Client: Which surface of the target does the binder cover?

Consultant: The target is an IS110 family transposase from bacteria, possibly just one domain of it. The binder, a nanobody, covers a helix bearing both hydrophobic and charged side chains, along with neighbouring strands and loops. Every structure and outcome here is a computed prediction, with no laboratory measurement behind it.

Client: These are the sequences, numbered sequentially without an antibody scheme.

Target: MKFYIKQHKYYCSIDLHTRSMYVCILDSKSQVKFHKNIKTSPDALMKAIKPYLDDLVVAHVLPALGSRFL

Starting nanobody: QVQLQESGGGLVAAGGSLRLSCAASGNISSGTALGWYRQAPGKERELVASIDSDGDTDYADSVKGRFTISRDNAKNTVYLAMASLKPEDTAVYYCAAIQVRLDGLGGGSFNRYYYWGQGTQVTVSS

The predicted pose of the binder on its target:
């Protein structure tokens, strides 16, 4: 069995609601780069993530723990 | 759904200048940023510069102060003005559109889509 370990520079998590979303971006050392409640819109999200697009991994707010019943 | 057509690449002497152009067409929706990536032989593709619909820009540290991204909204065209070029800037430069979508209200999904041009070679001779 082979392990493929890939680290990224930035990790994004989103708690998405109809009118707002809580966006958190951490670097590879778990330091907070962005942590704000913003409007639920594609433009607001792009503005939040654009500085980190070089190497950003996006985790859905409903990870295996939150969405395991789907 | 987004088509990108690059131009302006070529051979240039070190210290010189070059301007890349990228015409974007198709469905350019909200949540879309335009930008430039580059890939040198044997290296990973890297983001060089990006610009959003409001004109806000971001640059890789290696090009700050030398490269300028700009956008003509009337033509949906993005430019990369490159000055003080160095041999290490030699790469294939790709125009990109990066689009985020919030699919399925209440479904909790977030999608990021990349659209690429064909690439244009920039070669900086010493």
């Amino acid at each position: 069995m082979k392990f493929y370990i890939k680290q990224h520079k930035y990790y994004c998590s989103i708690d998405l609601h109809t009118r707002s979303m809580y966006v958190c971006i951490l670097d590879s050392k778990s330091q907070v780069k962005f942590h704000k409640n913003i409007k639920t819109s594609p433009d607001a999200l792009m503005k939040a993530i654009k500085p980190y697009l070089d190497d950003l991994v996006v985790a859905h707010v409903l990870p295996a723990l939150g969405s395991r019943f789907l | 759904q987004v088509q990108l057509q690059e131009s302006g690449g070529g051979l240039v002497a070190a210290g010189g200048s070059l301007r890349l152009s990228c015409a974007a067409s198709g469905n350019i929706s909200s949540g879309t940023a335009l930008g430039w990536y580059r890939q040198a032989p044997g290296k990973e593709r890297e983001l060089v510069a990006s610009i959003d619909s409001d004109g806000d820009t971001d640059y890789a540290d290696s090009v700050k102060g030398r490269f300028t991204i700009s956008r003509d909204n009337a033509k949906n065209t993005v430019y990369l003005a490159m000055a003080s070029l160095k041999p290490e800037d030699t790469a294939v430069y790709y125009c990109a559109a990066i689009q985020v979508r919030l699919d399925g209200l209440g479904g909790g999904s977030f999608n990021r889509y990349y659209y690429w041009g064909q690439g244009t070679q920039v070669t900086v001779s010493s």

Taking that nanobody as the reference, what does changing phenylalanine 110 to serine do?

Consultant: The mutant scores below the reference. In CDR3, the third binding loop, Phe110 rests against the target's Ile14, Leu45 and Val58. Serine keeps no lasting contact, probably because it is too small and polar for that hydrophobic patch.

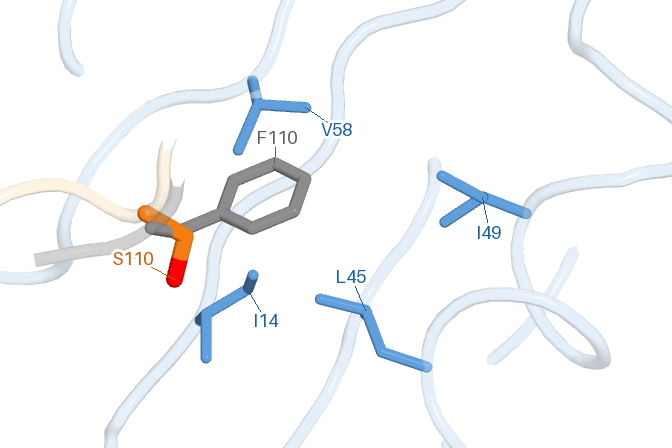
Phenylalanine 110 to serine near Ile14, Leu45, Ile49 and Val58, with the old side chain gray, the new one orange and target residues blue. These views use one predicted model apiece and draw its polar contacts as dashes; the text follows the consensus of the predictions, so the two can differ.

Client: What about serine 109 to glycine with arginine 112 to leucine?

Consultant: This is a better predicted binder and becomes the reference. Both changes are in CDR3. Arg112 hydrogen-bonds to the backbone of the target's Leu56, whereas leucine lies against its Ile49 and Val58. Position 109 only grazes the target either way. Elsewhere, the binder's Phe110 gains the target's Leu16 and Met21, while its Leu102 leaves Thr40, Ser41 and Pro42. Leucine plausibly suits the nonpolar surface, but glycine may also help the loop settle.

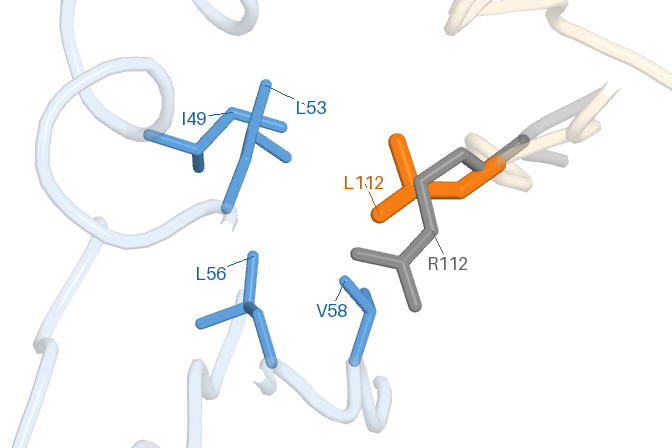
Arginine 112 to leucine, with the target's Ile49, Leu53, Leu56 and Val58.

Client: And alanine 33 to isoleucine with serine 50 to tyrosine?

Consultant: The pair is expected to reduce affinity sharply. In CDR1, isoleucine keeps alanine's contact with the target's Met46 and adds Lys50. In CDR2, tyrosine touches that lysine as serine does and adds a hydrogen bond to its backbone. However, the binder's Asp52 switches its salt bridge from the target's Lys47 to Lys50, and its Asp56 loses a backbone hydrogen bond. The combined bulk may disturb this charged region.

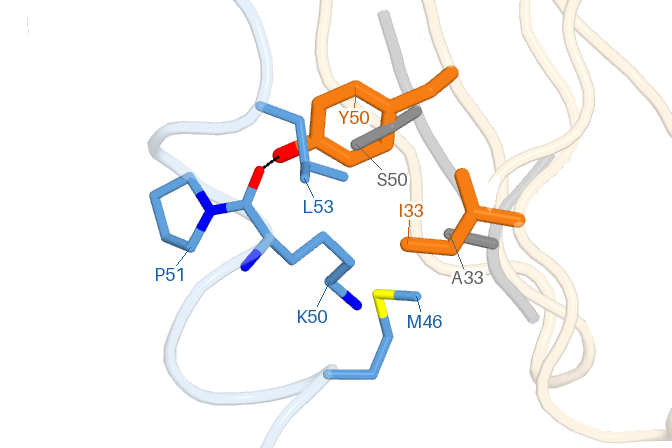
Alanine 33 to isoleucine and serine 50 to tyrosine, with the target's Met46, Lys50, Pro51 and Leu53.

Client: How does glycine 31 to leucine with aspartate 52 to histidine fare?

Consultant: It scores far below the reference, and the prediction cannot place it reliably. In the reference, Gly31 makes a backbone hydrogen bond to the target's Asp43, and Asp52 forms a salt bridge with its Lys47. Crowding by leucine or loss of the negative charge could be responsible.

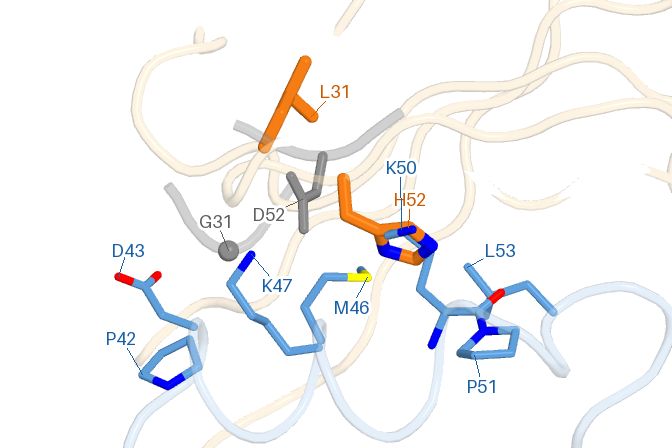
Glycine 31 to leucine and aspartate 52 to histidine, laid onto the reference pose near the target's Asp43, Lys47 and Lys50.

Client: What happens with leucine 102 to tyrosine?

Consultant: That change is expected to enhance affinity, and the mutant is the new reference. Both side chains at this CDR3 position merely brush the target's Leu16, so the contacts don't explain the gain.

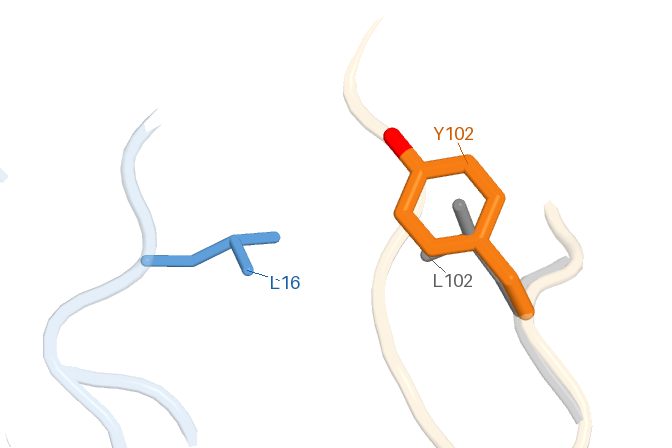
Leucine 102 to tyrosine beside the target's Leu16.

Client: Serine 50 to glycine with leucine 112 to phenylalanine?

Consultant: The result is a much poorer predicted binder. Glycine gives up serine's contact with the target's Lys50. Phenylalanine keeps Ile49 and Val58 and reaches Leu45, but the nanobody shifts, and its Ser30 and Gly31 lose their hydrogen bonds to the target's Asp43. The ring might push the binder out of position, though the missing serine could matter too.

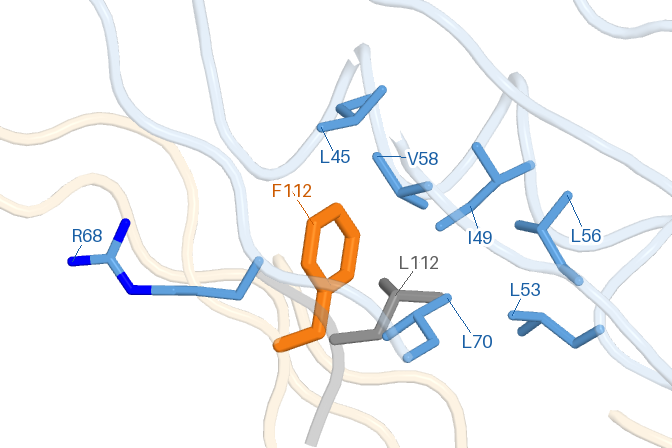
Leucine 112 to phenylalanine among target residues including Leu45, Ile49 and Val58.

Client: What does valine 100 to arginine do?

Consultant: Predicted affinity drops steeply, and no dependable binding position emerges. Val100 in CDR3 nestles against Pro42, Leu45 and Met46 on the target's helix. A long, charged side chain probably cannot fit there without crowding the helix or burying its charge.

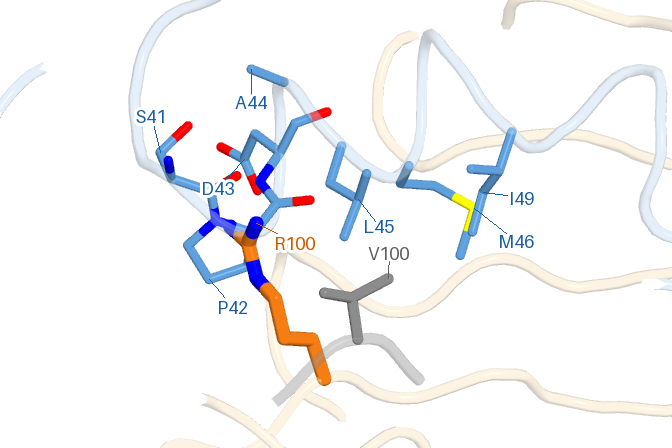
Valine 100 to arginine, laid onto the reference pose near the target's Pro42, Leu45 and Met46.

Client: And serine 30 to valine?

Consultant: It scores about level with the reference, which stays. Ser30 in CDR1 hydrogen-bonds to the target's Asp43, which valine only skims. The binder's Gly31 also loses its bond to Asp43, and its Asp54 comes close to that like charge. Those hydrogen bonds appear dispensable here, perhaps because water can replace them.

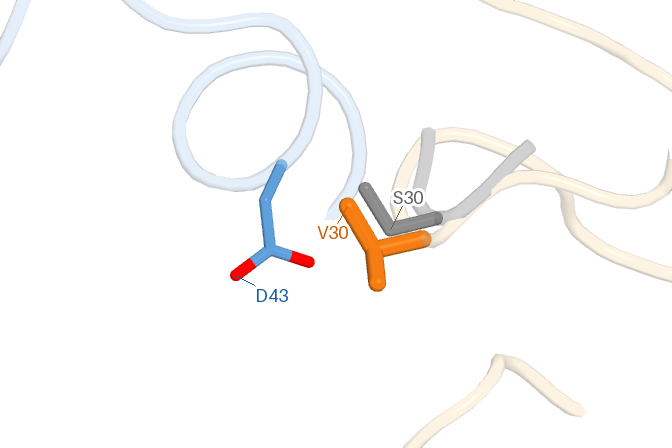
Serine 30 to valine beside the target's Asp43.

Client: What about phenylalanine 110 to glycine?

Consultant: This mutant falls far below the reference. Phe110 by now touches the target's Leu16, Met21, Thr40, Ser41, Pro42 and Leu45, and makes a backbone hydrogen bond to His60. Glycine retains only faint contact with Ile14 and Val58. Together with the serine result, this suggests that the ring anchors CDR3 in a largely hydrophobic hollow.

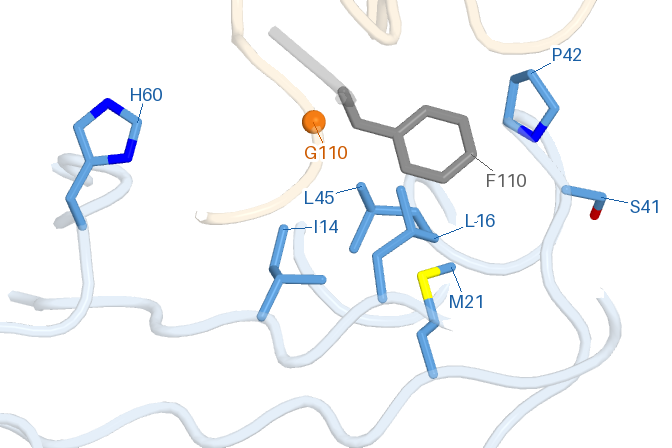
Phenylalanine 110 to glycine, with target residues including Leu16, Met21, Leu45 and His60.

Client: How about threonine 57 to isoleucine with tyrosine 102 to valine?

Consultant: Together they are expected to reduce affinity greatly. Position 57 in CDR2 grazes the target's Lys50 before and after, and position 102 trades a light touch on Leu16 for one on Pro42. The binder's Asp58 loses the target's Pro51, while its Ser50 gains a hydrogen bond to Lys50. These small differences don't account for so large a loss.

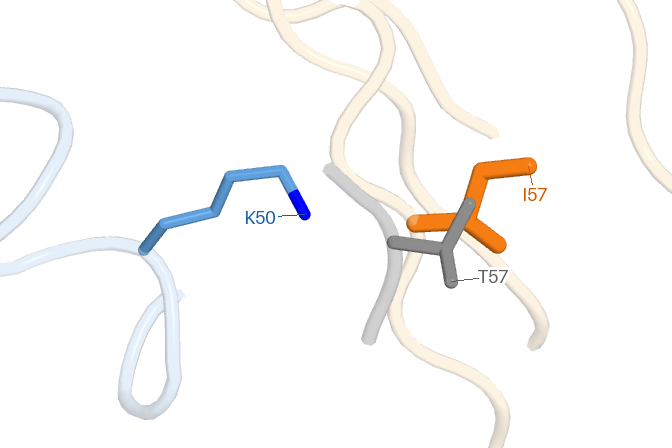
Threonine 57 to isoleucine beside the target's Lys50.

Client: Aspartate 58 to asparagine with valine 100 to proline?

Consultant: That makes a poorer predicted binder. Asp58 in CDR2 forms a salt bridge with the target's Lys50 and touches Pro51. Neutral asparagine hardly reaches the lysine, which pairs with the binder's Asp52 and Asp56 instead. Proline keeps valine's contacts with Pro42, Leu45 and Met46 but restricts the backbone, so either charge or loop shape could be the cause.

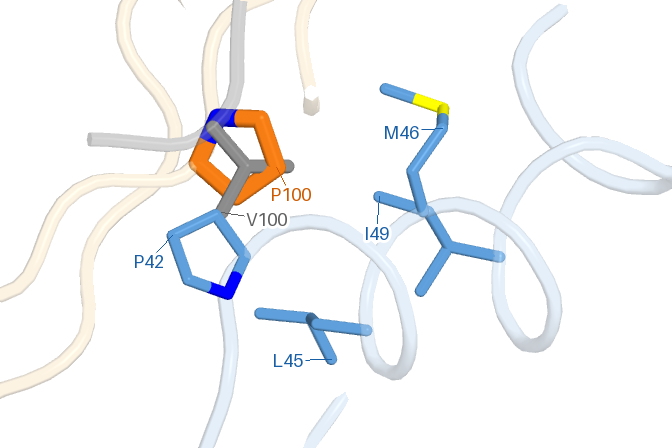
Valine 100 to proline, with the target's Pro42, Leu45, Met46 and Ile49.

Client: And aspartate 52 to isoleucine with aspartate 56 to leucine?

Consultant: The mutant scores below the reference. Both CDR2 aspartates form salt bridges with the target's Lys47, and Asp56 adds a backbone hydrogen bond to Lys50. Isoleucine instead leans on Met46 and Lys50, and leucine on Lys50. Nonpolar contact seems an inadequate substitute for charge pairing here, although the two changes cannot be judged separately.

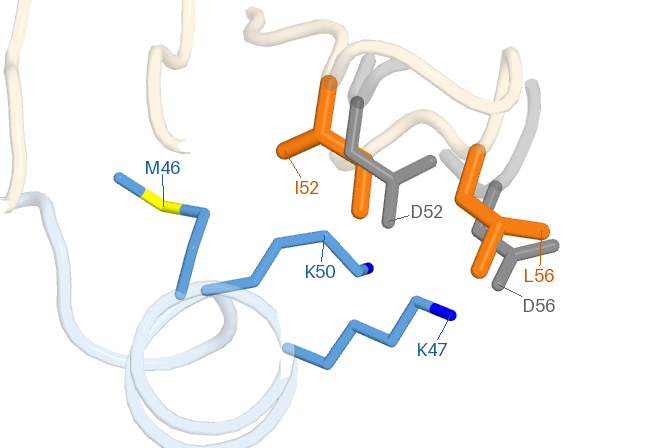
Aspartate 52 to isoleucine and aspartate 56 to leucine, with the target's Met46, Lys47 and Lys50.

Client: What comes of serine 30 to tryptophan with threonine 57 to isoleucine?

Consultant: Affinity is expected to fall. Tryptophan gives up the hydrogen bond to the target's Asp43, and position 57 remains at the fringe of Lys50. Valine loses that same bond without penalty, so it is an unlikely explanation. Tryptophan's bulk is a candidate, as is Ile57, which now appears in two poorer mutants but never alone.

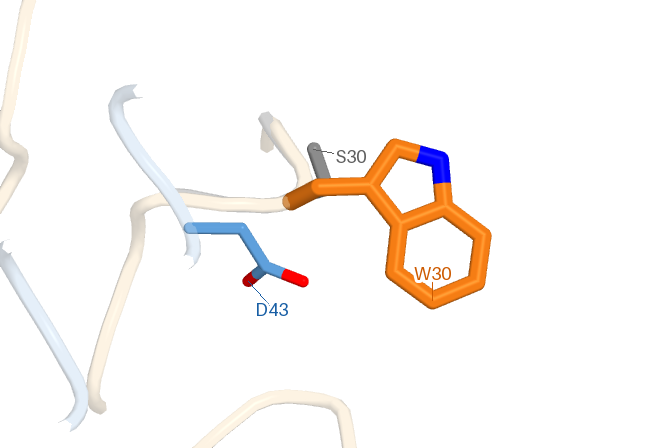
Serine 30 to tryptophan beside the target's Asp43.

Client: Alanine 33 to valine?

Consultant: Predicted affinity is essentially unchanged, and the reference stays. Valine keeps the target's Met46 and adds Lys50, and the framework's Glu44 gains a salt bridge with the target's Lys6. Meanwhile, the binder's Ser30 and Gly31 lose their bonds to Asp43. Gains and losses may cancel.

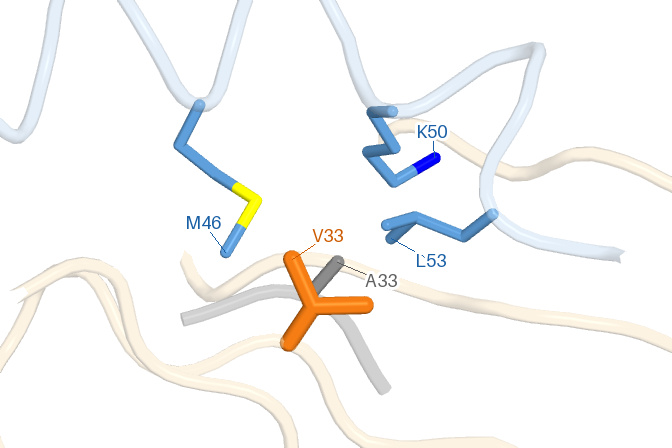
Alanine 33 to valine, with the target's Met46, Lys50 and Leu53.

Client: What about glycine 31 to alanine?

Consultant: It scores above the reference and takes its place. Alanine preserves the backbone hydrogen bond to the target's Asp43 and adds contact with Pro42 and Asp43. The binder's Ser50 also gains a hydrogen bond to the target's Lys50, though its Ile98 loses Met46. The methyl group plausibly fills a small gap and steadies CDR1.

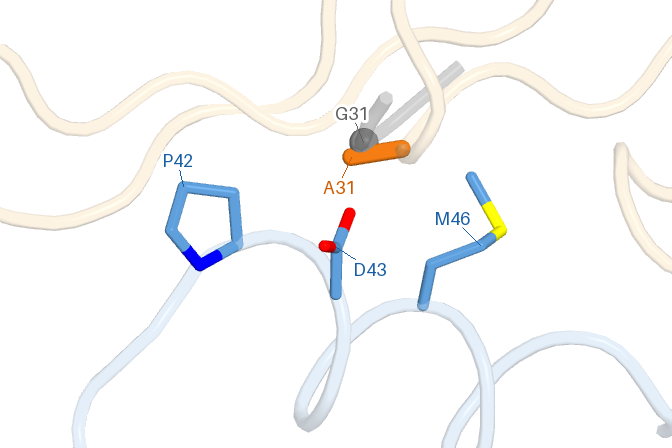
Glycine 31 to alanine, with the target's Pro42, Asp43 and Met46.

Client: And aspartate 58 to asparagine by itself?

Consultant: This is a comparable predicted binder, so the reference keeps aspartate. The salt bridge to the target's Lys50 disappears, leaving light contact with Lys50 and Pro51, but the binder's Asp52 and Asp56 pair with that lysine and may compensate. This points toward proline as the problem in the earlier pair, although the reference differs.

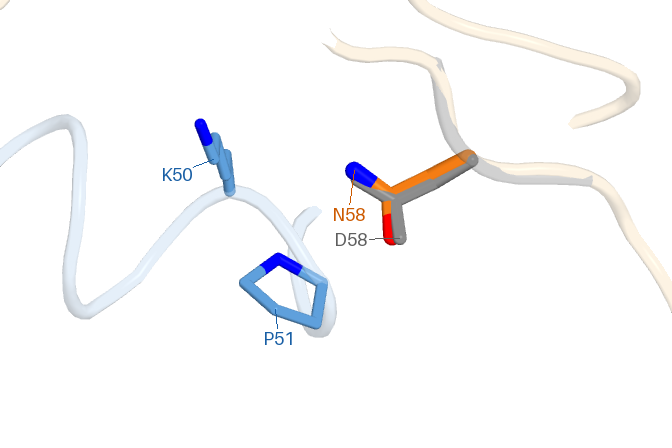
Aspartate 58 to asparagine, with the target's Lys50 and Pro51.

Client: Aspartate 58 to serine?

Consultant: Serine is expected to reduce affinity. Asp52 and Asp56 again take over the target's Lys50, but position 58 now has no persistent contact, and the binder's Ile98 loses the target's Leu53. Since asparagine also lacks the charge, serine's shorter reach is the likelier explanation.

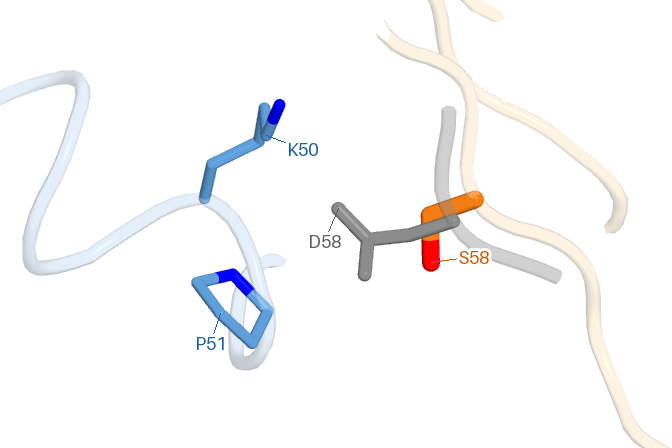
Aspartate 58 to serine, with the target's Lys50 and Pro51.

Client: What does tyrosine 113 to glycine do?

Consultant: The mutant scores below the reference. Neither residue makes lasting contact with the target, and the only contact gained is between the binder's Tyr102 and the target's Pro42. The interface offers no explanation, but the tyrosine may support the shape of CDR3.

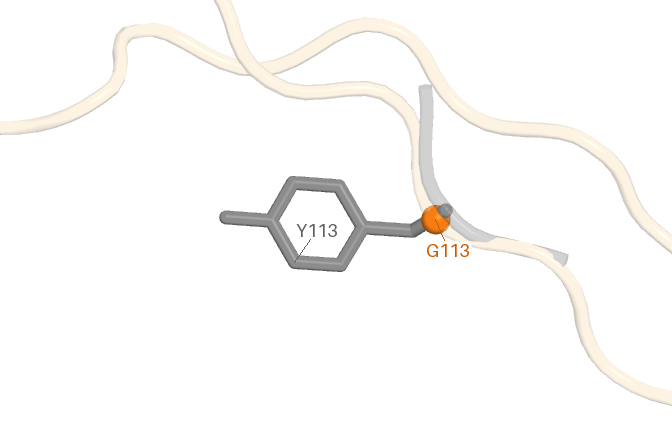
Tyrosine 113 to glycine, with no target residue close enough to be drawn.

Client: Which design is best overall?

Consultant: The one carrying glycine 31 to alanine, leucine 102 to tyrosine, serine 109 to glycine and arginine 112 to leucine. It scores far above the starting nanobody, and its interface is predicted with confidence.

Final nanobody: QVQLQESGGGLVAAGGSLRLSCAASGNISSATALGWYRQAPGKERELVASIDSDGDTDYADSVKGRFTISRDNAKNTVYLAMASLKPEDTAVYYCAAIQVRYDGLGGGGFNLYYYWGQGTQVTVSS

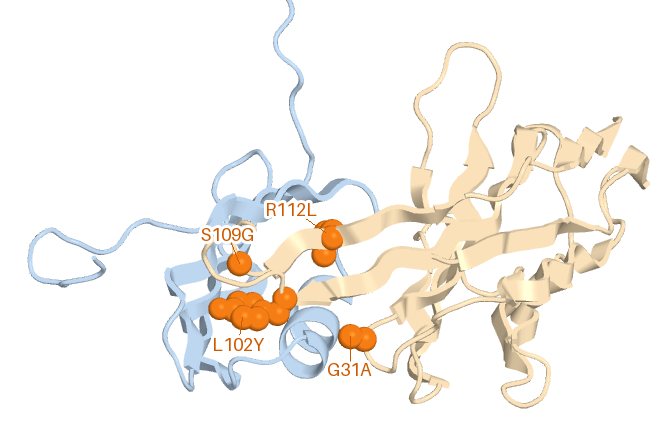
The final complex, with the target pale blue, the binder pale orange and side chains that differ from the start as orange spheres.

Client: So what does this target want from a binder?

Consultant: The predictions favor a hydrophobic CDR3 beside an acidic CDR2. In CDR3, that means a large ring at 110 against the target's Leu16, Met21 and Leu45, and compact valine at 100 against Pro42, Leu45 and Met46. Leucine at 112 covers Ile49 and Val58, though its benefit is seen only alongside Gly109. Tyrosines at 102 and 113 are favored despite little or no contact.

In CDR2, they favor aspartates at 52 and 56 facing the target's Lys47 and Lys50, and aspartate or asparagine at 58. In CDR1, small residues suit the helix: alanine at 31, and alanine or valine at 33.

They argue against shrinking residue 110 or 113, arginine at 100, serine at 58, and making both 52 and 56 hydrophobic. Bulky residues at 30, 31, 33, 50 and 112, isoleucine at 57 and proline at 100 also merit caution, though that evidence comes only from paired changes.